Interviewer: The target is an ANTAR domain-containing protein from Rhodococcus sp. NBC_00297.

Target sequence: MSQHQPADSPDDTKQAARLRSALDHRRIEAMAVGIVMVIDDVGILEATARIAADAQRQGMDIHALAATICHTRIYP

Starting antibody Fv, with heavy (H:) and light (L:) chains each numbered sequentially: VH: EVQLVESGGGLVKPGGSLKLSCAASGFTFSDYWMSWVRQSPEKRLEWVATIFQNGRLKYYPDSVKGRFTISRDNAKNTLYLQMSSLRSDDTAIYYCTRTTWKTSAFDYWGQGTILTVSS VL: DIVVTQSPKFMSTSAGDRVSITCKARQDVKKRLNWYQQKPGQSPKLLIYRASSRFTGVPDRFTGSGSGTDFTLTISSVQSEDVADYFCQQDYNAPLTFGAGTKLELK

Structure prediction before any mutation:
Amino acid sequence: MSQHQPADSPDDTKQAARLRSALDHRRIEAMAVGIVMVIDDVGILEATARIAADAQRQGMDIHALAATICHTRIYP
Amino acid sequence: EVQLVESGGGLVKPGGSLKLSCAASGFTFSDYWMSWVRQSPEKRLEWVATIFQNGRLKYYPDSVKGRFTISRDNAKNTLYLQMSSLRSDDTAIYYCTRTTWKTSAFDYWGQGTILTVSS
Amino acid sequence: DIVVTQSPKFMSTSAGDRVSITCKARQDVKKRLNWYQQKPGQSPKLLIYRASSRFTGVPDRFTGSGSGTDFTLTISSVQSEDVADYFCQQDYNAPLTFGAGTKLELK
């Protein structure tokens, strides 16, 4: 009849997973910005704005668009 | 004609806080990025913050990150800079500026508001 | 940080002279280099963006050139109203950075 203590294991593991996921999201988004800067020959603020505008236009989550850009190396 | 008018500067002790405002007119405020740029007593210019049209994206250099918050109220055509944990090297004239992705430059500047951080 | 370095720091010239101010970026910024003019007691004003494009109302005696790391602002015939500080600024990468400025005076 051993139960997980809320303070001991499951909440700590979930917090660590959330932090790792957030760091990976920021890394992928930064890579996507760099790719757009190169492909479109634009500065970092312009590249960031283009990704955000395109995600909004397509109804996509920004992270999902960034991941697609990183995977395909294609950006219109 | 584009007009940017800053306000809220003053004398603050180290560790203090202050909020700057910038009233914008003569253009569709919500279509533009807005930025703060400061000029030290030695005349050096430093980018402080940029905010996107809808206020969701904000960018700061490391020198102010965590201490300054840029914000905007598009219904009031107003840009803000909330400053905290102020230090003597934050002493400067603070300019409100406009930018767009088309120019990528600070194309219009206000007259500036003076912040002095001194014991 | 991409440091941009201006030279000269000071320039004294005669009206009608042709002058050049240089800006060197520590790394490639493509054409993402802007120039500003700040007259005494005034706020900065945009002169040139994207290395060579004149902003609205800027006289054609102001010409920007260069790409990569080396940029030049040229004033083809200096006027008395051109007495000012001139700053370059890169917007290729964050943090956005300015040069230390060049003071132009008439002798």

Designer: All structures and binding outcomes here are computed predictions, not experimental measurements.

Interviewer: The first mutant has leucine in place of H:Phe52, in CDR-H2. The starting design has no reliable pose, so the phenylalanine's contacts are unknown. Characterise the binding outcome.

Designer: Predicted binding is about unchanged. The leucine rests against target Ala49, but brings no clear gain. The starting design remains the reference, the best so far, on which each mutant is built.

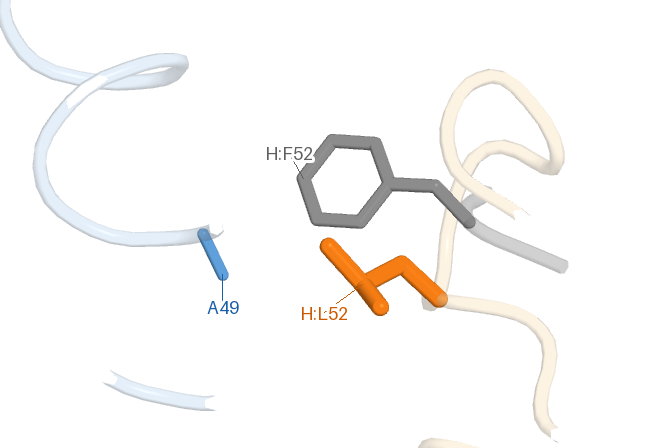
Leucine (orange) in place of H:Phe52 (gray), with target Ala49 (blue). These views use one predicted model apiece and draw its polar contacts as dashes; the discussion ignores those that don't recur across predictions.

Interviewer: L:Arg50, in CDR-L2, also has no assignable contacts. Does lysine in its place make the binder less effective?

Designer: No, about equally effective in the prediction. The swap keeps the positive charge, and the pose stays uncertain.

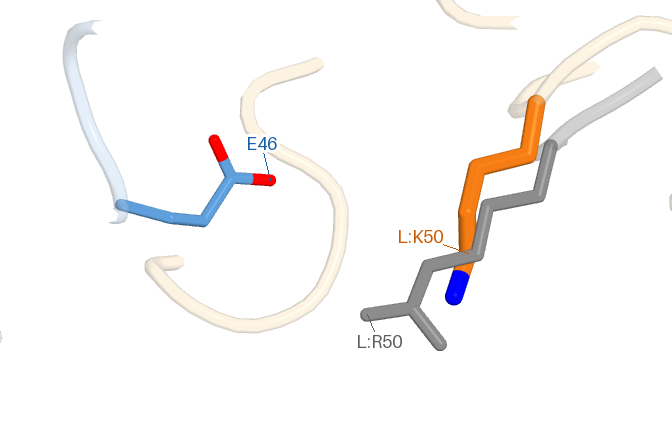
Lysine in place of L:Arg50, with target Glu46.

Interviewer: Judge aspartate in place of L:Ala94, a CDR-L3 residue with unknown partners. Does binding drop?

Designer: No, it is predicted to hold steady. The added negative charge does not settle the antibody on a site.

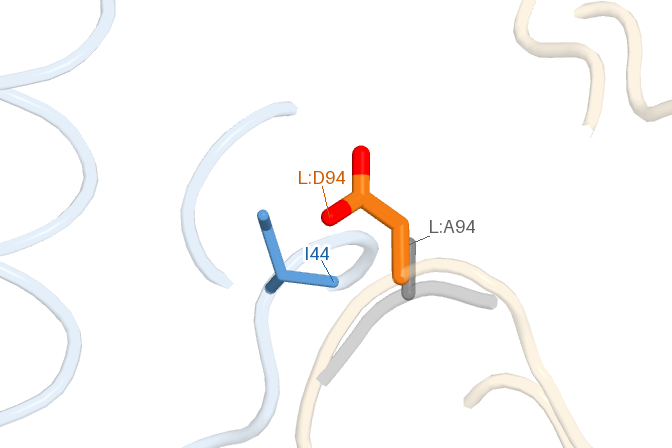
Aspartate in place of L:Ala94, with target Ile44.

Interviewer: H:Ser104, in CDR-H3, has no established contacts either. What is your best estimate for glutamate in its place: stronger, weaker or preserved binding?

Designer: Preserved, by this estimate. The complex remains too uncertain to say what the longer, acidic side chain meets.

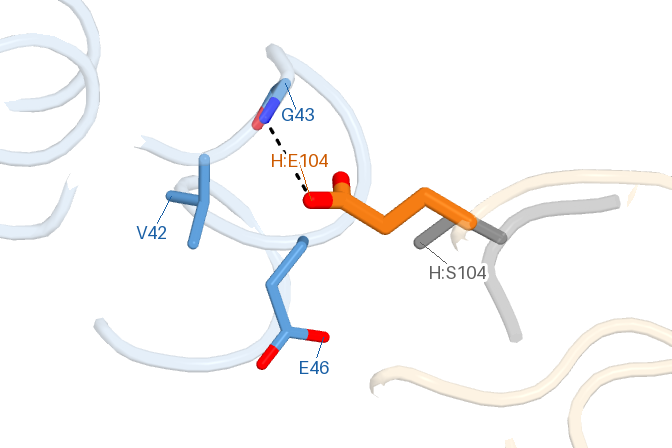
Glutamate in place of H:Ser104, with target Val42, Gly43 and Glu46.

Interviewer: Would you expect serine in place of L:Asp91, in CDR-L3 and likewise without known partners, to loosen the hold?

Designer: No, the modelled hold is much the same. There is still no dependable pose, so this says little about a small, neutral residue here in a formed interface.

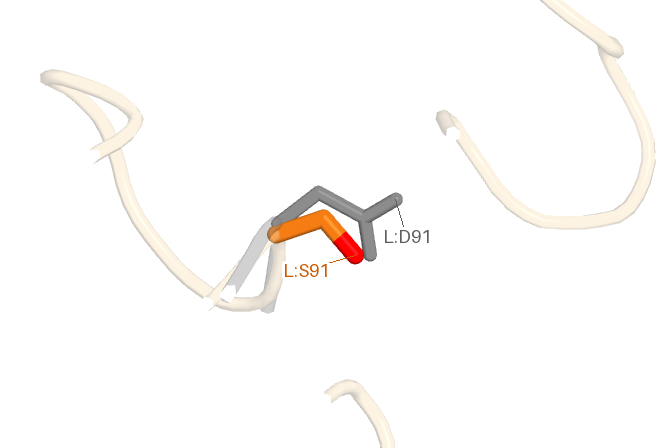
Serine in place of L:Asp91, with no target residue near enough to draw.

Interviewer: Take arginine in place of H:Phe52 together with serine in place of L:Asn93, in CDR-L3. Neither old residue has clear contacts. How would you describe the impact?

Designer: Negative, most likely, as predicted binding falls. No trustworthy pose explains why, and neither swap can be blamed alone. The starting design is still the reference.

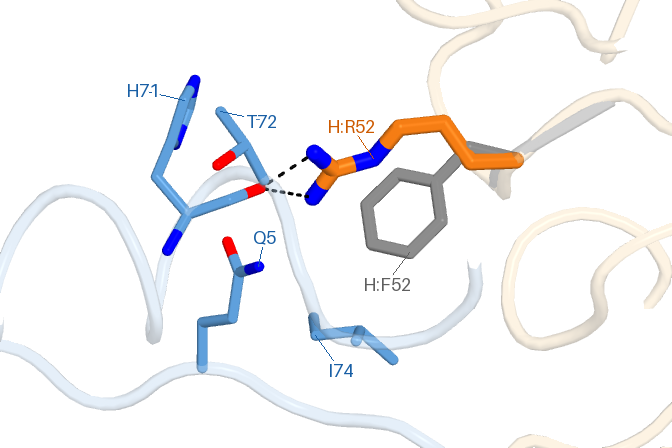
Arginine in place of H:Phe52, with the old binder laid onto the new pose and target Gln5, His71, Thr72 and Ile74 drawn.

Interviewer: Characterise the outcome of phenylalanine in place of H:Tyr59, a CDR-H2 residue whose contacts are undetermined.

Designer: Improved predicted binding, and this mutant becomes the reference. A credible pose appears, with the ring lying against Leu45 and Thr48 on a target helix. The swap removes only a hydroxyl, so this patch probably prefers a wholly nonpolar ring.

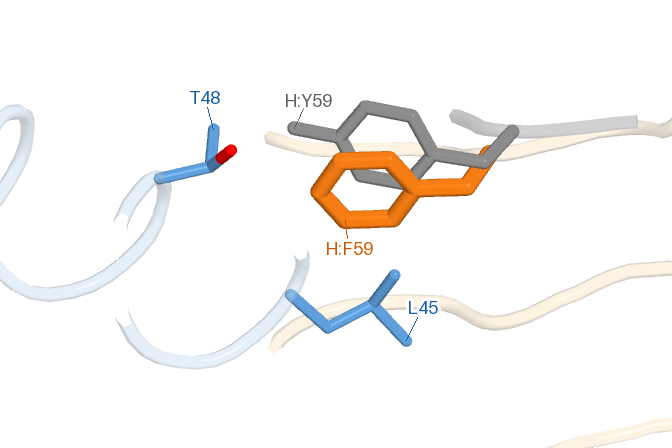
Phenylalanine in place of H:Tyr59, with target Leu45 and Thr48.

Interviewer: In that pose, L:Asp91 grazes target Gly43 and Ile44. Does leucine in its place render the binder less effective?

Designer: Yes, far less effective by prediction, and the pose becomes unreliable. Leucine may be too bulky where the target's loop meets the helix, or the aspartate's polar group may help shape CDR-L3.

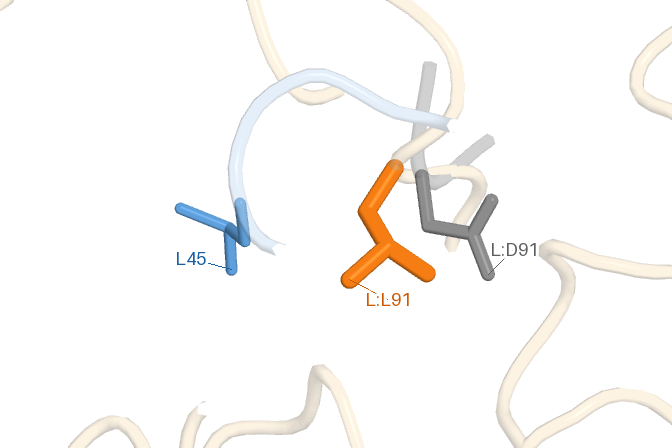
Leucine in place of L:Asp91, with target Leu45.

Interviewer: Judge proline in place of H:Trp101, in CDR-H3, combined with valine in place of L:Ala94. The tryptophan brushes target Glu46 and Arg50, and the alanine just reaches target Ile44. Does binding drop?

Designer: No, predicted binding climbs, and both swaps join the reference. The valine nestles against target Ile44, while the proline only skims Glu46. Elsewhere, H:Phe52 gains contact with target Thr48, and H:Thr50 loses its contact with target Leu45. Fuller hydrophobic contact from valine is plausible, as is a stiffer CDR-H3, but their contributions cannot be separated.

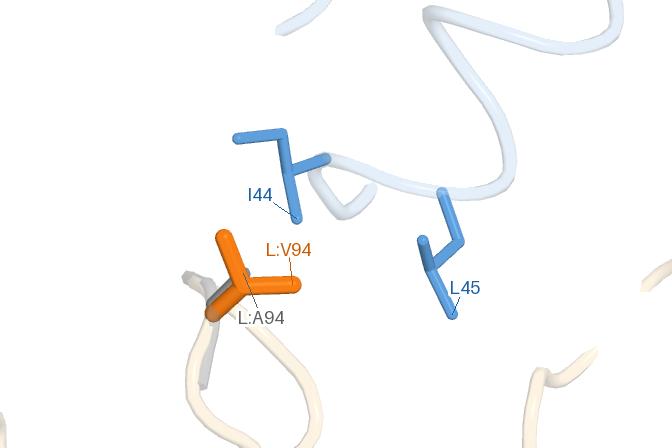
Valine in place of L:Ala94, with target Ile44 and Leu45.

Interviewer: L:Asp91 still lightly touches target Gly43 and Ile44. Would you estimate that tyrosine in its place strengthens, weakens or preserves binding?

Designer: Weakens it greatly, by this estimate, leaving no convincing pose. As with leucine, a larger, uncharged side chain seems poorly tolerated, so the aspartate stays.

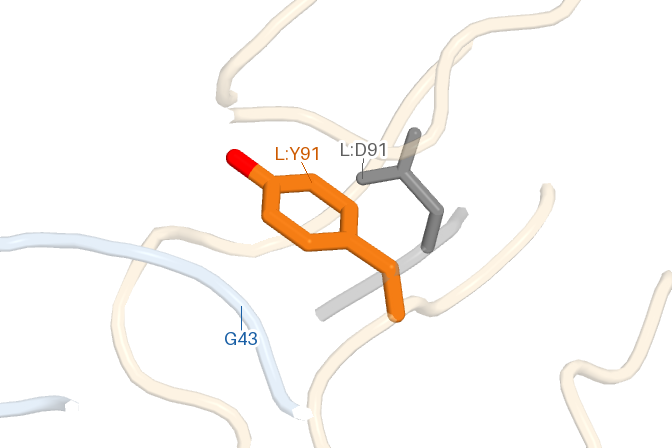
Tyrosine in place of L:Asp91, with target Gly43.

Interviewer: L:Arg32, in CDR-L1, forms a salt bridge with target Glu46. Would you expect glutamate in its place to loosen the hold?

Designer: Yes, the predicted hold loosens. The bridge is gone, and the new glutamate makes only glancing contact with target Asp41, Val42 and Gly43. With Asp41 and Glu46 both acidic, this region probably favors a positive partner and repels a negative one.

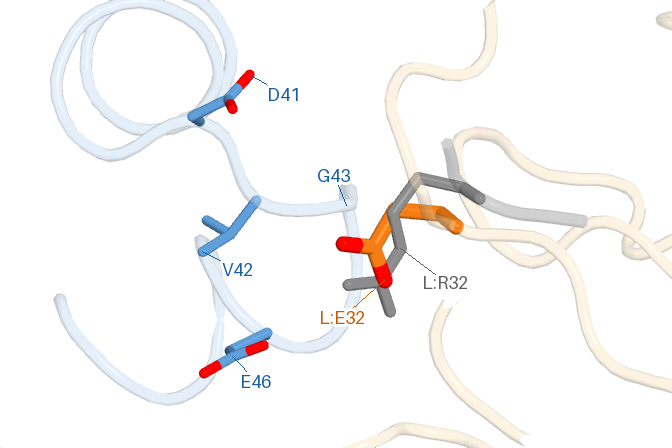
Glutamate in place of L:Arg32, with target Asp41, Val42, Gly43 and Glu46.

Interviewer: H:Phe59 sits against target Leu45 and Thr48. How would you describe the impact of putting tyrosine back in its place?

Designer: Most likely negative, going by the prediction, so phenylalanine stays. Tyrosine meets the same residues, and the contacts alone don't explain the loss. Its hydroxyl may be costly to draw out of water, which would fit both directions of this swap.

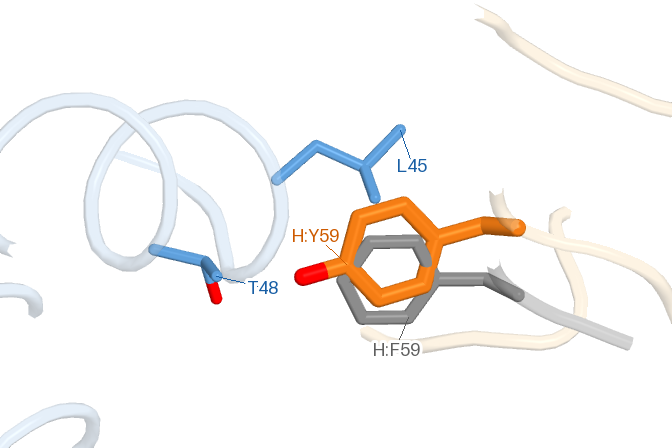
Tyrosine in place of H:Phe59, with target Leu45 and Thr48.

Interviewer: L:Arg50 now lies just within reach of target Asp41 and Glu46. Characterise the outcome of histidine in its place.

Designer: Essentially unchanged binding, as computed, and the reference stands. Histidine makes no lasting contact with the target. That suggests this arginine contributes little, unlike L:Arg32 with its salt bridge.

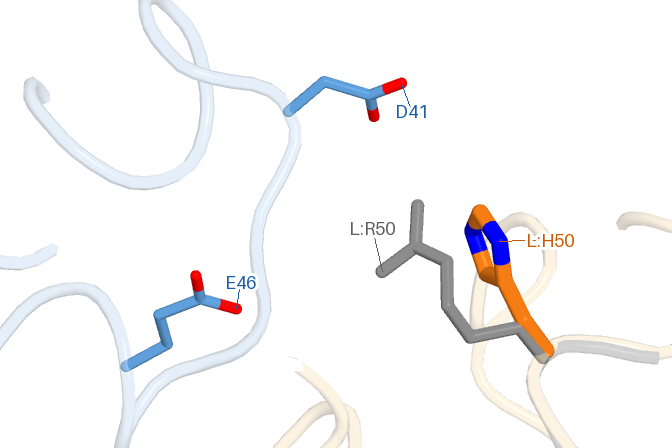
Histidine in place of L:Arg50, with target Asp41 and Glu46.

Interviewer: H:Ser104 makes faint contact with target Glu46. Does phenylalanine in its place make the binder less effective?

Designer: Yes, predicted binding is far weaker, and the antibody no longer has a clear placement. The ring probably crowds a space that suits serine. Glutamate's neutral result here comes from a design with no settled pose to disturb.

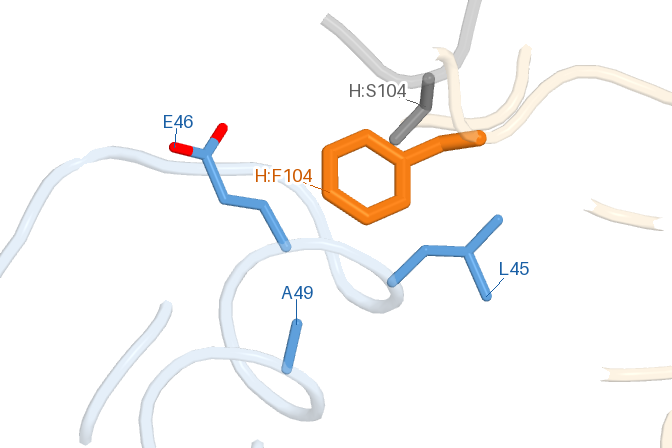
Phenylalanine in place of H:Ser104, with target Leu45, Glu46 and Ala49.

Interviewer: Judge serine in place of H:Thr100, a CDR-H3 residue without consistent target contact. Does binding drop?

Designer: No, it climbs in the prediction, making this mutant the reference. Serine has no regular contact either, so the contacts offer no explanation. Losing a methyl group might let the loop settle more favorably.

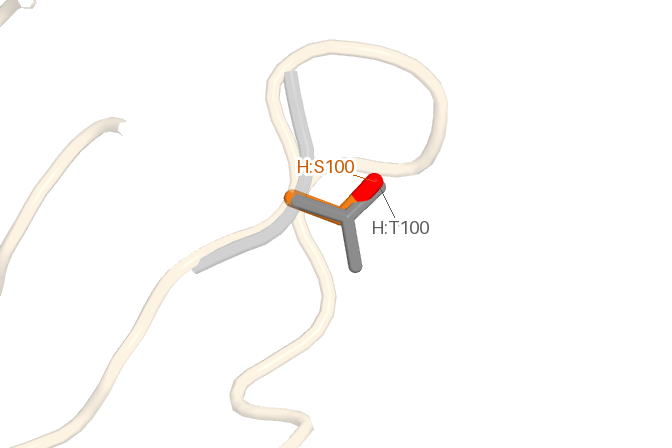
Serine in place of H:Thr100, with no target residue near enough to draw.

Interviewer: L:Ser53, in CDR-L2, has no stable partner on the target. Does asparagine in its place strengthen, weaken or preserve binding, at your best estimate?

Designer: Preserves it, by this estimate. Asparagine finds no partner either, as seems reasonable for a polar exchange outside the main interface. The reference keeps serine.

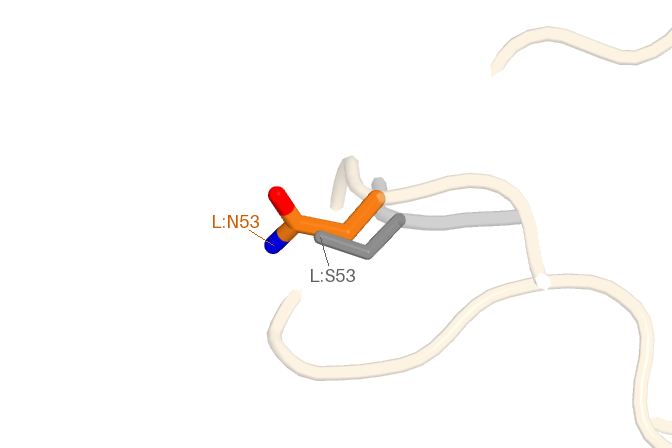
Asparagine in place of L:Ser53, with no target residue near enough to draw.

Interviewer: With H:Ser100 present, L:Asp91 still skims target Gly43 and Ile44. Would you expect tyrosine in its place to loosen the hold in this background?

Designer: Yes, the modelled hold loosens sharply, and the pose is again in doubt. The altered CDR-H3 apparently does nothing to accommodate a large ring here.

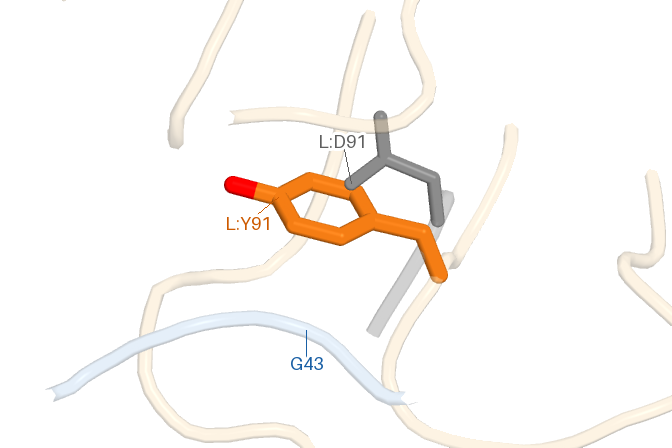
Tyrosine in place of L:Asp91, shown with target Gly43.

Interviewer: H:Thr103, in CDR-H3, brushes target Glu46. How would you describe the impact of valine in its place?

Designer: Negative, most likely, with weaker binding predicted, so threonine stays. Valine does not maintain the contact. It is similar in shape but has a methyl where threonine has a hydroxyl, suggesting that polarity helps beside Glu46 or within the loop.

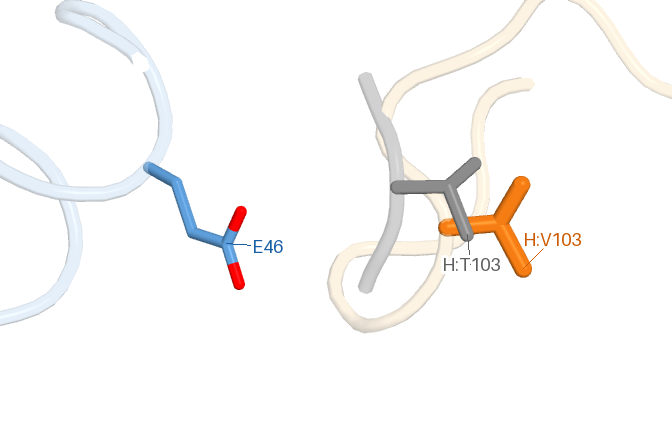
Valine in place of H:Thr103, with target Glu46.

Interviewer: Which design comes out best overall?

Designer: The one with phenylalanine in place of H:Tyr59, serine in place of H:Thr100, proline in place of H:Trp101 and valine in place of L:Ala94. Its predicted binding is far better than the starting design's, with moderate confidence in the modelled interface.

Final sequence: VH: EVQLVESGGGLVKPGGSLKLSCAASGFTFSDYWMSWVRQSPEKRLEWVATIFQNGRLKFYPDSVKGRFTISRDNAKNTLYLQMSSLRSDDTAIYYCTRTSPKTSAFDYWGQGTILTVSS VL: DIVVTQSPKFMSTSAGDRVSITCKARQDVKKRLNWYQQKPGQSPKLLIYRASSRFTGVPDRFTGSGSGTDFTLTISSVQSEDVADYFCQQDYNVPLTFGAGTKLELK

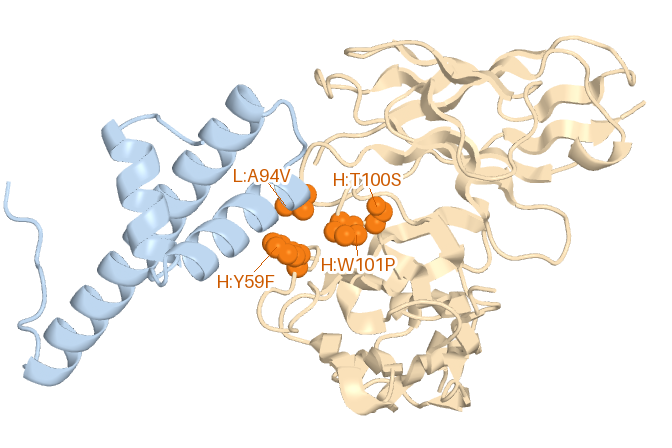
The whole final complex, with the target pale blue, the binder pale orange and side chains that differ from the start as orange spheres.

Interviewer: What does this target want from a binder?

Designer: The predictions favor aromatic and aliphatic side chains over the target's helical stretch from Ile44 to Ala49. H:Trp33 covers Leu45, Glu46 and Ala49; H:Phe52 meets Leu45, Thr48 and Ala49; and H:Phe59 lies against Leu45 and Thr48. From the light chain, L:Val94 meets target Ile44 and L:Leu96 meets Leu45. L:Tyr92 rests on target Met37 and forms a backbone-to-backbone hydrogen bond with Ile44. The roles of H:Trp33, L:Tyr92 and L:Leu96 rest on the modelled structure alone, since no swap probes them.

Near target Glu46, the predictions favor the positive charge of L:Arg32 and the small, polar H:Thr103 and H:Ser104. They also prefer serine to threonine at H:100, apparently for indirect reasons. They disfavor tyrosine's hydroxyl at H:59, a negative charge at L:32 and valine at H:103. Most strongly, they disfavor bulky, uncharged replacements for L:Asp91 and H:Ser104, even though both residues make only slight contact with the target.